# Fitting an antibody to the DnaA helix-turn-helix

How can one binder suit a surface where nonpolar side chains and exposed backbone lie among charges of both signs? Covering nonpolar groups is generally favorable, but stripping water from a charge is costly unless a partner replaces it. This is the problem posed by our target, the helix-turn-helix of the DnaA protein from Paracoccus.

Target sequence: MTTLPRIVRQPDASPFTREDVAAIRRASSEVMAIEGIAGEAAKLAGMTFARITGPDRHAAAVKVRDVICYRCNALGYSASDIARALKRDHSTIITAIRREAARRGEI

Starting antibody Fv: VH: QVQLVESGGGVVQPGRSLRLSCASSGFTYDYAGMHWVRQPPGKGLEWVAFIAQYFDLIYYSDSVKGRFTISRDNSKNTVYLQMNSLRAEDTALYYCARQEFESRNDYMSWYWGQGTLVTVSS VL: EIVLTQSPSSLSASVQDRVTITCRASQVVSNELAWFQQKPGKAPKLLIYAASNLQSGVPSRFRGSGSGTDFTLTISSLQPEDFATYYCQQYYYEPRTFGGGTKVDIK

In silico complex, binder last:
């Protein structure tokens, strides 16, 4: 989950620092990159991007999400950014990465 | 120009086998789910089988599970349907169809071949 | 398998009538429902995807609505070329099943 500051309409007009803006831009850029990877995986699997980010727990969607998580982790994306992109909690992402590594015989 | 061409249909006796082929051209090969959909004469559409480009995602309708096998040869842009232990109720026009999605939105497209007729009779 | 029940199975209508066809899914399919038109001797033609989105080149008299389990195709003013059989199809779960069809005949 992104911890970005909330915009507050108050007499004091100091809602964001330079560090806040940089963090927002970096988090947005990384989430967009993961969404791109997820979207291409969904196309190759013959399903919608919405299904990948939605609640479907059937084996096909789980398998595709596991691959997405594994690939993004291998590329160096944080589990937190993957979780935000896929609308999942952090522990789900870790489990998905491990499940895919096991499928590949790596653990 | 995108195109799907089915072949391999014909008349066969019950219990025999046929292999259908679906050749694709004009598509970006990396972005497709491929289907077989059949239509018995005068009846509705019945989904038969699906194969994804990757992920080993293969699905069958209950009516053909265990008898039919879908496969693809990526080097030939061709999808196959191996139909074993054919029955009279398998008589139908068999369409090959391609279902494409876009990566970041709800857009979806379908492309259909003209179908290949399979008749199972004694 | 998800069963899609279309109603009615057939209907007779006159040119310029408003036609309404329903499709009910045995389980929730989100908005991942398509409508196809098929004329004799022809392959099906996609009209509506994602429950309500009109495919390119489809006349605006066609309208899709619904979500979850209950979906409707409406033709606001039936034209002579609209006499055909209409199928719904869900693509949320495997296998991606079709409804039984609704034949629209001239009255």
């Amino acid at each position: 989950m992104t911890t970005l500051p909330r915009i507050v309409r108050q007499p004091d007009a100091s809602p964001f620092t330079r560090e806040d803006v940089a963090a927002i831009r970096r988090a947005s850029s990384e989430v967009m990159a993961i969404e791109g990877i997820a979207g291409e995986a969904a196309k190759l699997a013959g399903m919608t991007f919405a299904r990948i980010t939605g609640p479907d727990r059937h084996a096909a969607a789980v398998k595709v999400r596991d691959v997405i998580c594994y690939r993004c982790n291998a590329l160096g994306y944080s589990a937190s950014d993957i979780a935000r992109a896929l609308k999942r909690d952090h522990s789900t992402i870790i489990t998905a990465i491990r499940r895919e590594a096991a499928r590949r015989g790596e653990i | 120009q995108v195109q799907l061409v089915e072949s391999g249909g014909g008349v066969v006796q019950p219990g025999r086998s046929l292999r259908l082929s679906c050749a694709s051209s004009g598509f970006t090969y990396d972005y497709a789910g491929m289907h077989w959909v059949r239509q018995p004469p005068g009846k509705g559409l019945e989904w038969v089988a699906f194969i994804a480009q990757y992920f080993d995602l293969i699905y069958y309708s209950d009516s053909v599970k265990g008898r039919f096998t879908i496969s693809r040869d990526n080097s030939k842009n061709t999808v196959y349907l191996q139909m074993n232990s054919l029955r009279a109720e398998d008589t139908a026009l068999y369409y090959c169809a391609r279902q494409e999605f876009e990566s970041r939105n709800d857009y979806m497209s379908w492309y259909w071949g003209q179908g290949t007729l399979v008749t199972v009779s004694s | 398998e998800i069963v899609l029940t279309q109603s009615p199975s057939s209907l007779s209508a006159s040119v310029q009538d408003r036609v309404t066809i329903t499709c009910r899914a045995s389980q929730v399919v989100s908005n991942e429902l398509a409508w196809f038109q098929q004329k004799p001797g022809k392959a099906p033609k996609l009209l509506i995807y994602a429950a309500s989105n009109l495919q390119s080149g489809v006349p605006s008299r066609f309208r899709g609505s619904g979500s979850g389990t209950d979906f409707t195709l409406t033709i606001s003013s039936l034209q002579p070329e609209d006499f055909a059989t209409y199928y719904c199809q869900q693509y949320y779960y495997e296998p991606r099943t079709f409804g039984g069809g609704t034949k629209v005949d001239i009255k």

All structures and binding effects described here are computed predictions, not measurements. Binder residues carry the label VH or VL, and unlabelled residues belong to the target. Numbering runs sequentially along each chain. Each trial mutates the baseline, the best design so far.

## Trial 1

Problem: What happens when VH Y31D + VH Y59D replaces tyrosines in CDR-H1 and CDR-H2 with aspartates?

Solution: Predicted affinity rises sharply, and this becomes the baseline. VH Y31 rests against L44, whereas VH D31 forms a salt bridge with K43. VH D59 gives up the tyrosine's contact with A60, and VL R96 no longer sits close to the like-charged R51. Better charge pairing is a plausible cause, but this trial cannot divide the credit.

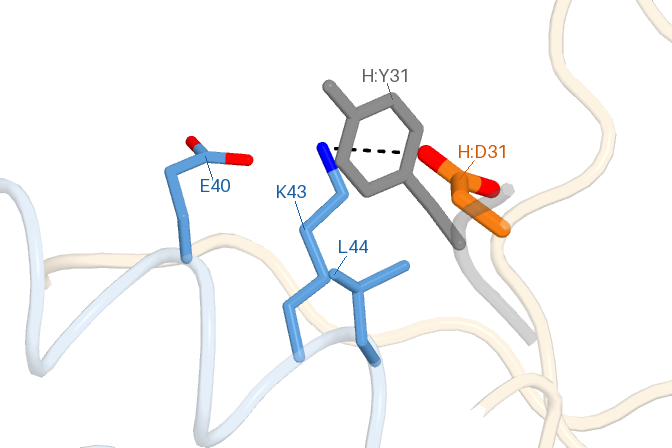
VH Y31D near target E40, K43 and L44, with the old side chain gray, the new one orange and target residues blue. Dashes in these pictures mark polar contacts in a single prediction; a bond that most other predictions lack is treated as absent in the text.

## Trial 2

Problem: How does VH Y54T + VH S103A + VH R104E, spanning CDR-H2 and CDR-H3, fare?

Solution: Predicted affinity falls steeply, so the baseline stays. VH R104 lies against F49 and pairs with E35, while glutamate finds no lasting partner, perhaps because E35 repels it. VH T54 keeps a backbone hydrogen bond to L44 but loses the tyrosine's bond to R71. VH A103 still meets G39, trading E40 for K43.

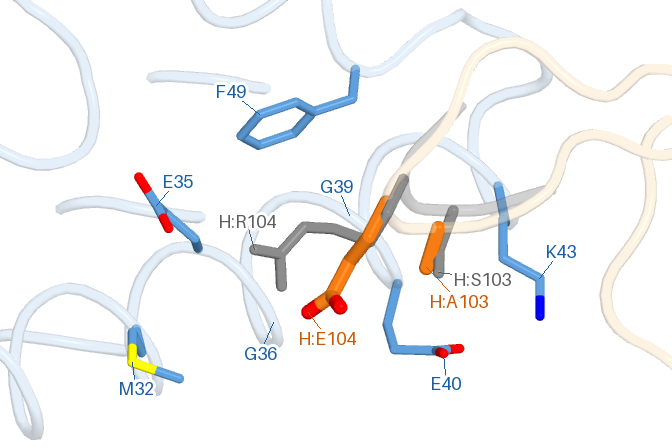
VH S103A + VH R104E near target E35, G39, K43 and F49.

## Trial 3

Problem: What follows from VH F50Y + VH F55S + VH L57I, all in CDR-H2?

Solution: There is a large fall in predicted affinity, and the mutations are dropped. In the baseline, VH F55 nestles among A41, L44, A45, V64 and V67, VH L57 covers A45 and A60, and VH F50 grazes the target. Serine probably cannot fill the phenylalanine's nonpolar site, but the variant cannot be placed reliably, so its contacts are unknown.

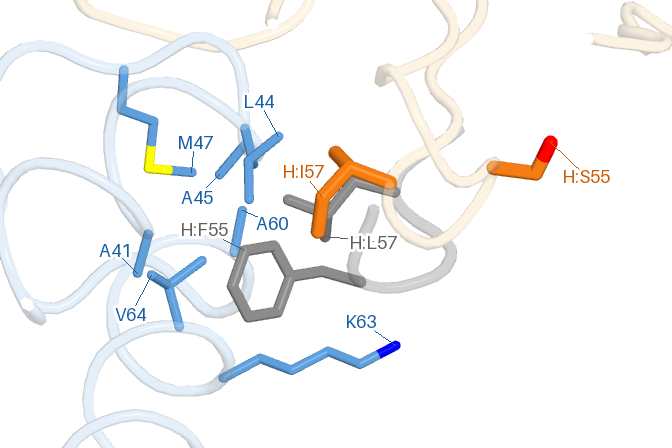
VH F55S + VH L57I, laid onto the baseline pose, near target A41, L44, A45, A60 and V64.

## Trial 4

Problem: What does VH D56N + VL Y93N + VL E94W, in CDR-H2 and CDR-L3, do?

Solution: Predicted affinity falls, leaving the baseline in place. VL E94 forms a salt bridge with R51, which tryptophan exchanges for packing on H58, possibly a poor trade. VL N93 still meets H58, and VH N56 remains at the fringe of K63. The backbone bond from VH Y54 to L44 also disappears.

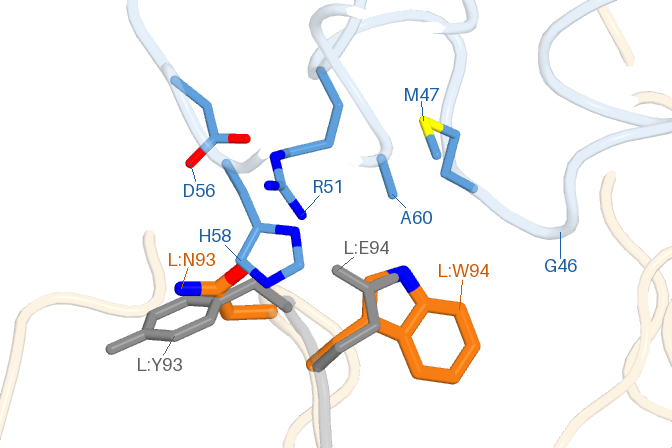
VL Y93N + VL E94W near target R51, D56 and H58.

## Trial 5

Problem: What if VH R104W + VL E94N removes a charge from both CDR-H3 and CDR-L3?

Solution: The pair is discarded because predicted affinity falls sharply. VH W104 lies against E35 and G36 but cannot form a salt bridge, and VL N94 only brushes R51, which again has VL R96 nearby. Packing seems unable to repay the loss of both charge pairs.

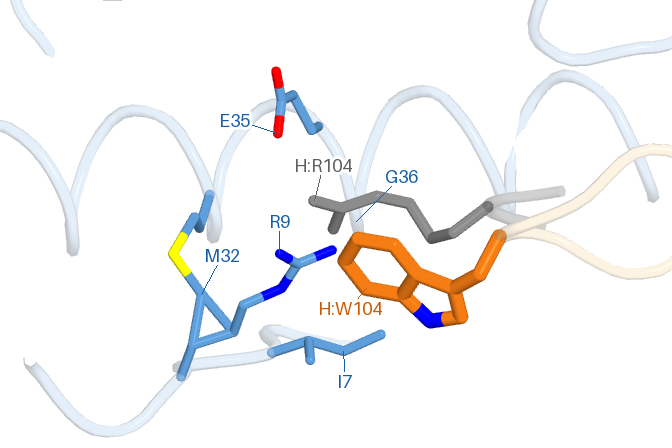
VH R104W near target M32, E35 and G36, with the old binder laid onto the new pose.

## Trial 6

Problem: How does the design respond to VH D31E + VH F101Q, in CDR-H1 and CDR-H3?

Solution: Predicted affinity falls far below the baseline, which stands. The longer VH E31 loses the K43 salt bridge and approaches the negative E40. VH F101 spans G46, M47 and T48 in a target loop, while glutamine reaches only M47. Either the shifted charge or the missing ring could be responsible.

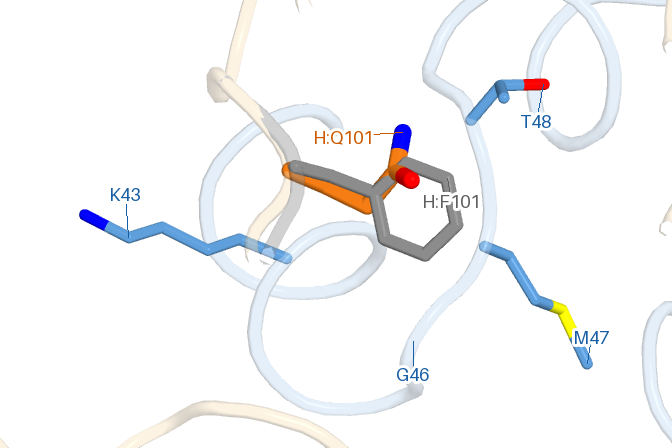
VH F101Q near target G46, M47 and T48.

## Trial 7

Problem: What comes of placing aliphatic side chains in CDR-H3 and CDR-L1 with VH F101L + VH S103V + VL E32L?

Solution: Predicted affinity falls heavily, and none is kept. The mutations remove the ring over the target loop, the serine beside G39 and E40, and the VL E32 group that hydrogen-bonds to T48. Leucine's side chain cannot make that bond, but with no trustworthy pose for the variant, the cause stays uncertain.

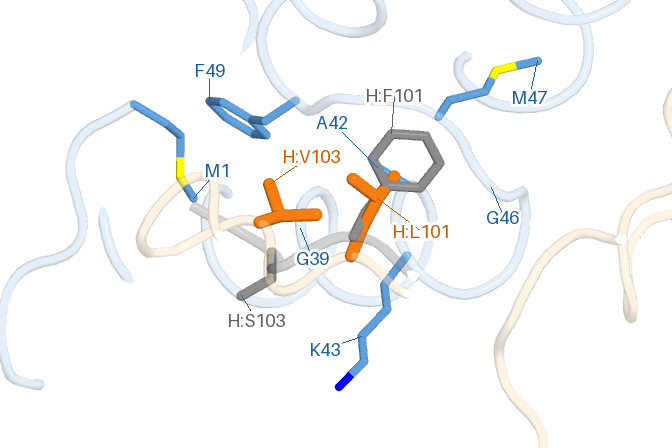
VH F101L + VH S103V near target G39, K43, G46 and M47.

## Trial 8

Problem: Where does VH R104E + VL E32N lead?

Solution: It brings a steep fall in predicted affinity, and the baseline holds. As in trial 2, VH E104 loses E35 and F49. VL N32 also gives up the hydrogen bond to T48, perhaps because asparagine is shorter than glutamate.

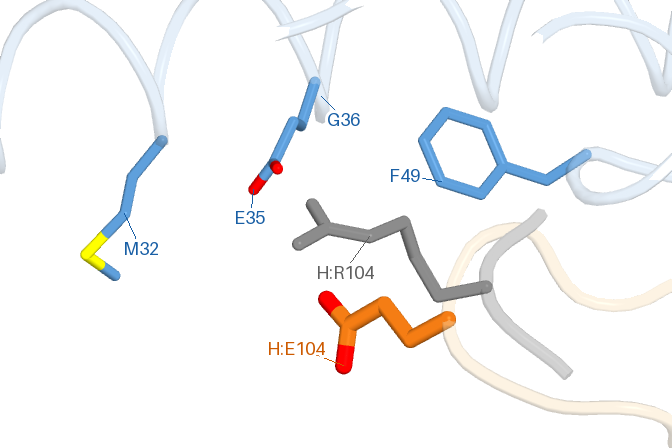
VH R104E near target M32, E35, G36 and F49.

## Trial 9

Problem: What is the effect of trimming a CDR-H2 side chain with VH Q53A?

Solution: Predicted affinity rises, and VH A53 joins the baseline. Both glutamine and alanine touch L44 and bond to it backbone to backbone, so the contacts do not explain the gain. The flexible polar side chain may simply be an unnecessary cost. The gain comes even though VL R96 is again near R51.

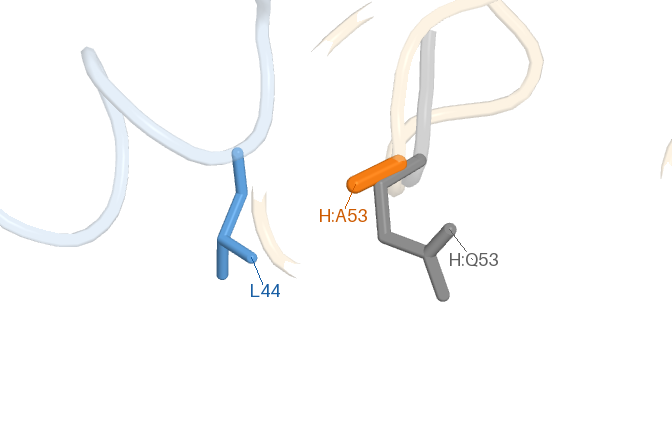
VH Q53A beside target L44.

## Trial 10

Problem: How do the nonpolar replacements VH F50M + VH Y54F + VL Y93L perform?

Solution: They are set aside, as predicted affinity falls. VH F54 retains the packing and backbone bond with L44, VL L93 still meets H58, and VH M50 is marginal, like the phenylalanine before it. These similar contacts offer no clear explanation.

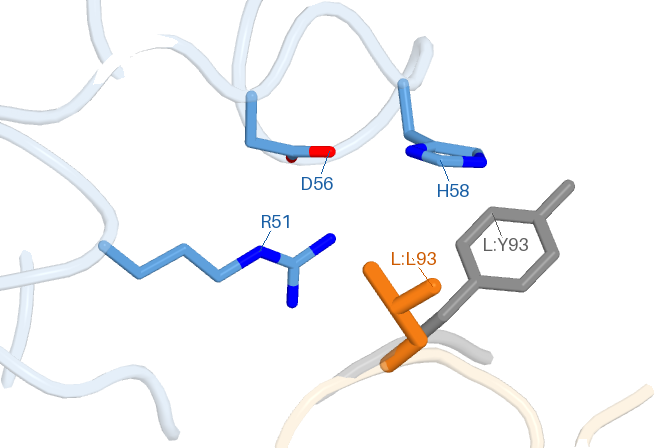
VL Y93L near target R51, D56 and H58.

## Trial 11

Problem: What happens when VH D59Y alone restores a starting residue?

Solution: Predicted affinity falls, so aspartate stays. VH D59 has no persistent target contact, while the tyrosine skims A60, and elsewhere VH R104 loses F49. This isolates a preference for aspartate, conceivably through longer-range electrostatics or an effect on neighboring binder residues.

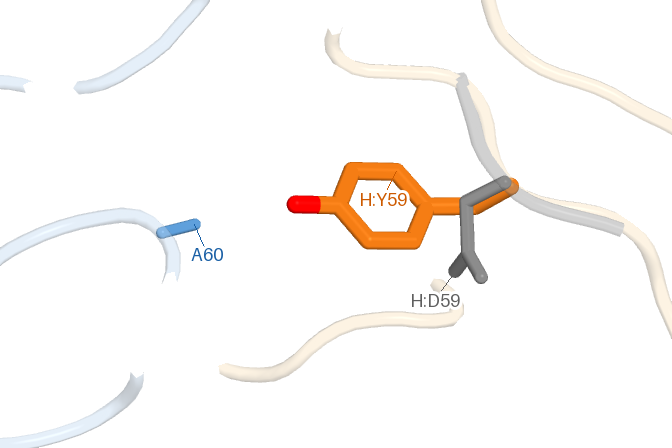
VH D59Y beside target A60.

## Trial 12

Problem: What results from VH G33N + VH R104T, which enlarges a CDR-H1 residue and shortens one in CDR-H3?

Solution: The baseline is retained because predicted affinity falls. Unlike glycine, VH N33 hydrogen-bonds to the backbone of K43 and G46. VH T104, however, loses E35 and F49, and the new bonds apparently do not compensate.

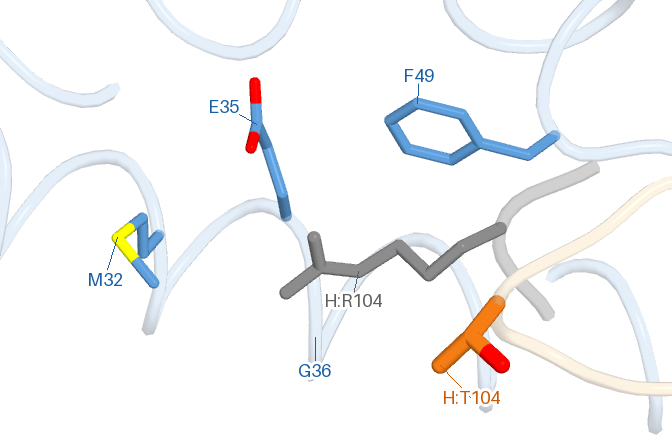
VH R104T near target M32, E35, G36 and F49.

## Trial 13

Problem: How does VH F55I + VH R104N + VL Y93R compare with the baseline?

Solution: Predicted affinity falls by a wide margin, and the set is dropped. VH I55 keeps A41 and V67 but loses L44, A45, V64 and the backbone bond to K63, suggesting that it fills the site poorly. VH N104 makes no stable contact. VL R93 gains a salt bridge with D56 but approaches the positive R51.

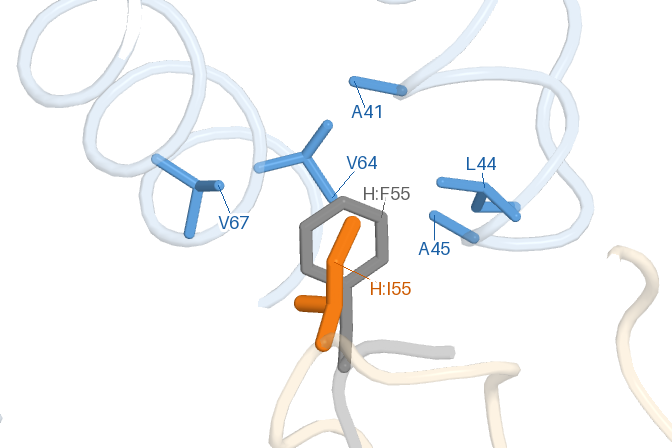
VH F55I among target A41, L44, A45, V64 and V67.

## Trial 14

Problem: What does VH Y54K + VH N105S + VL Y92N do across CDR-H2, CDR-H3 and CDR-L3?

Solution: Predicted affinity rises, and all three enter the baseline. VH K54 preserves the packing and backbone bond with L44, which need no aromatic ring. VH position 105 has no steady contact before or after. VL N92 loses the tyrosine's packing on R51 and D56 and its backbone bond to R51. The contacts neither explain the gain nor single out a mutation.

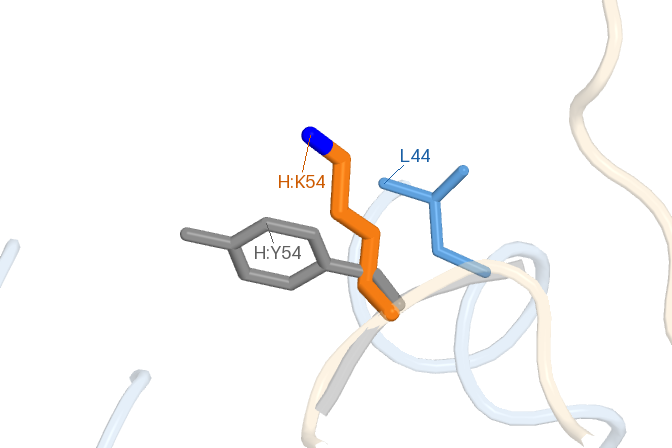
VH Y54K beside target L44.

## Trial 15

Problem: What is the outcome of VH D59Y + VH S103G + VL Y93S?

Solution: Predicted affinity falls, and the baseline is unchanged. VH Y59 now rests on A60, but VH G103 loosens the contact with G39, and VL S93 loses H58. The tyrosine is unfavorable alone in trial 11, and the reduced packing may add to its cost.

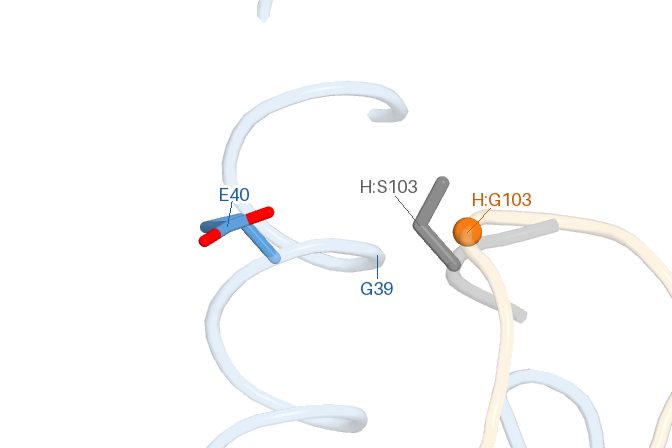
VH S103G near target G39 and E40.

## What the target wants

The best design comes from trial 14 and carries VH Y31D + VH Q53A + VH Y54K + VH Y59D + VH N105S + VL Y92N. Its predicted affinity is far above that of the start, and its interface is modelled with confidence.

Final design: VH: QVQLVESGGGVVQPGRSLRLSCASSGFTYDDAGMHWVRQPPGKGLEWVAFIAAKFDLIDYSDSVKGRFTISRDNSKNTVYLQMNSLRAEDTALYYCARQEFESRSDYMSWYWGQGTLVTVSS VL: EIVLTQSPSSLSASVQDRVTITCRASQVVSNELAWFQQKPGKAPKLLIYAASNLQSGVPSRFRGSGSGTDFTLTISSLQPEDFATYYCQQYNYEPRTFGGGTKVDIK

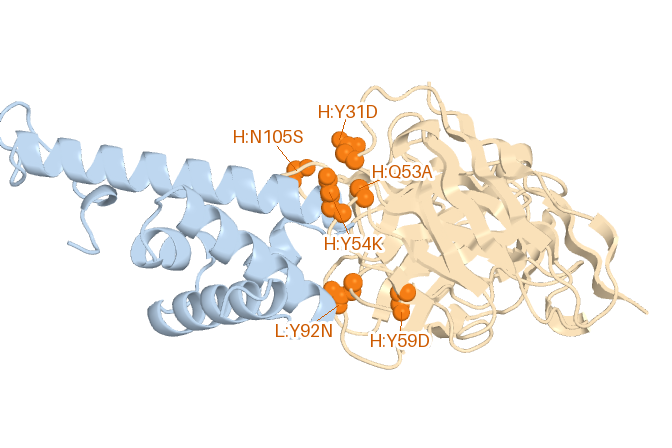
The final complex, with the target pale blue, the binder pale orange and mutated side chains as orange spheres.

The predictions favor aromatic rings at VH F55, on the nonpolar helical patch, and VH F101, across the G46 to T48 loop, supported by VH L57 on A45 and A60 and VL Y93 on H58. Around these they favor matched charges: VH D31 with K43, VH R104 with E35, and VL E94 with R51. Hydrogen bonds link VL E32 to T48, VL R96 to the G46 backbone, and the backbone of VH positions 53 and 54 to L44.

Only alanine over glutamine at VH 53 and aspartate over tyrosine at VH 59 are tested alone, so the other preferences are inferred from contacts and combined mutations. With that caution, the predictions argue against removing the central rings, lengthening VH D31, or giving up the salt bridges, even in exchange for new contacts nearby.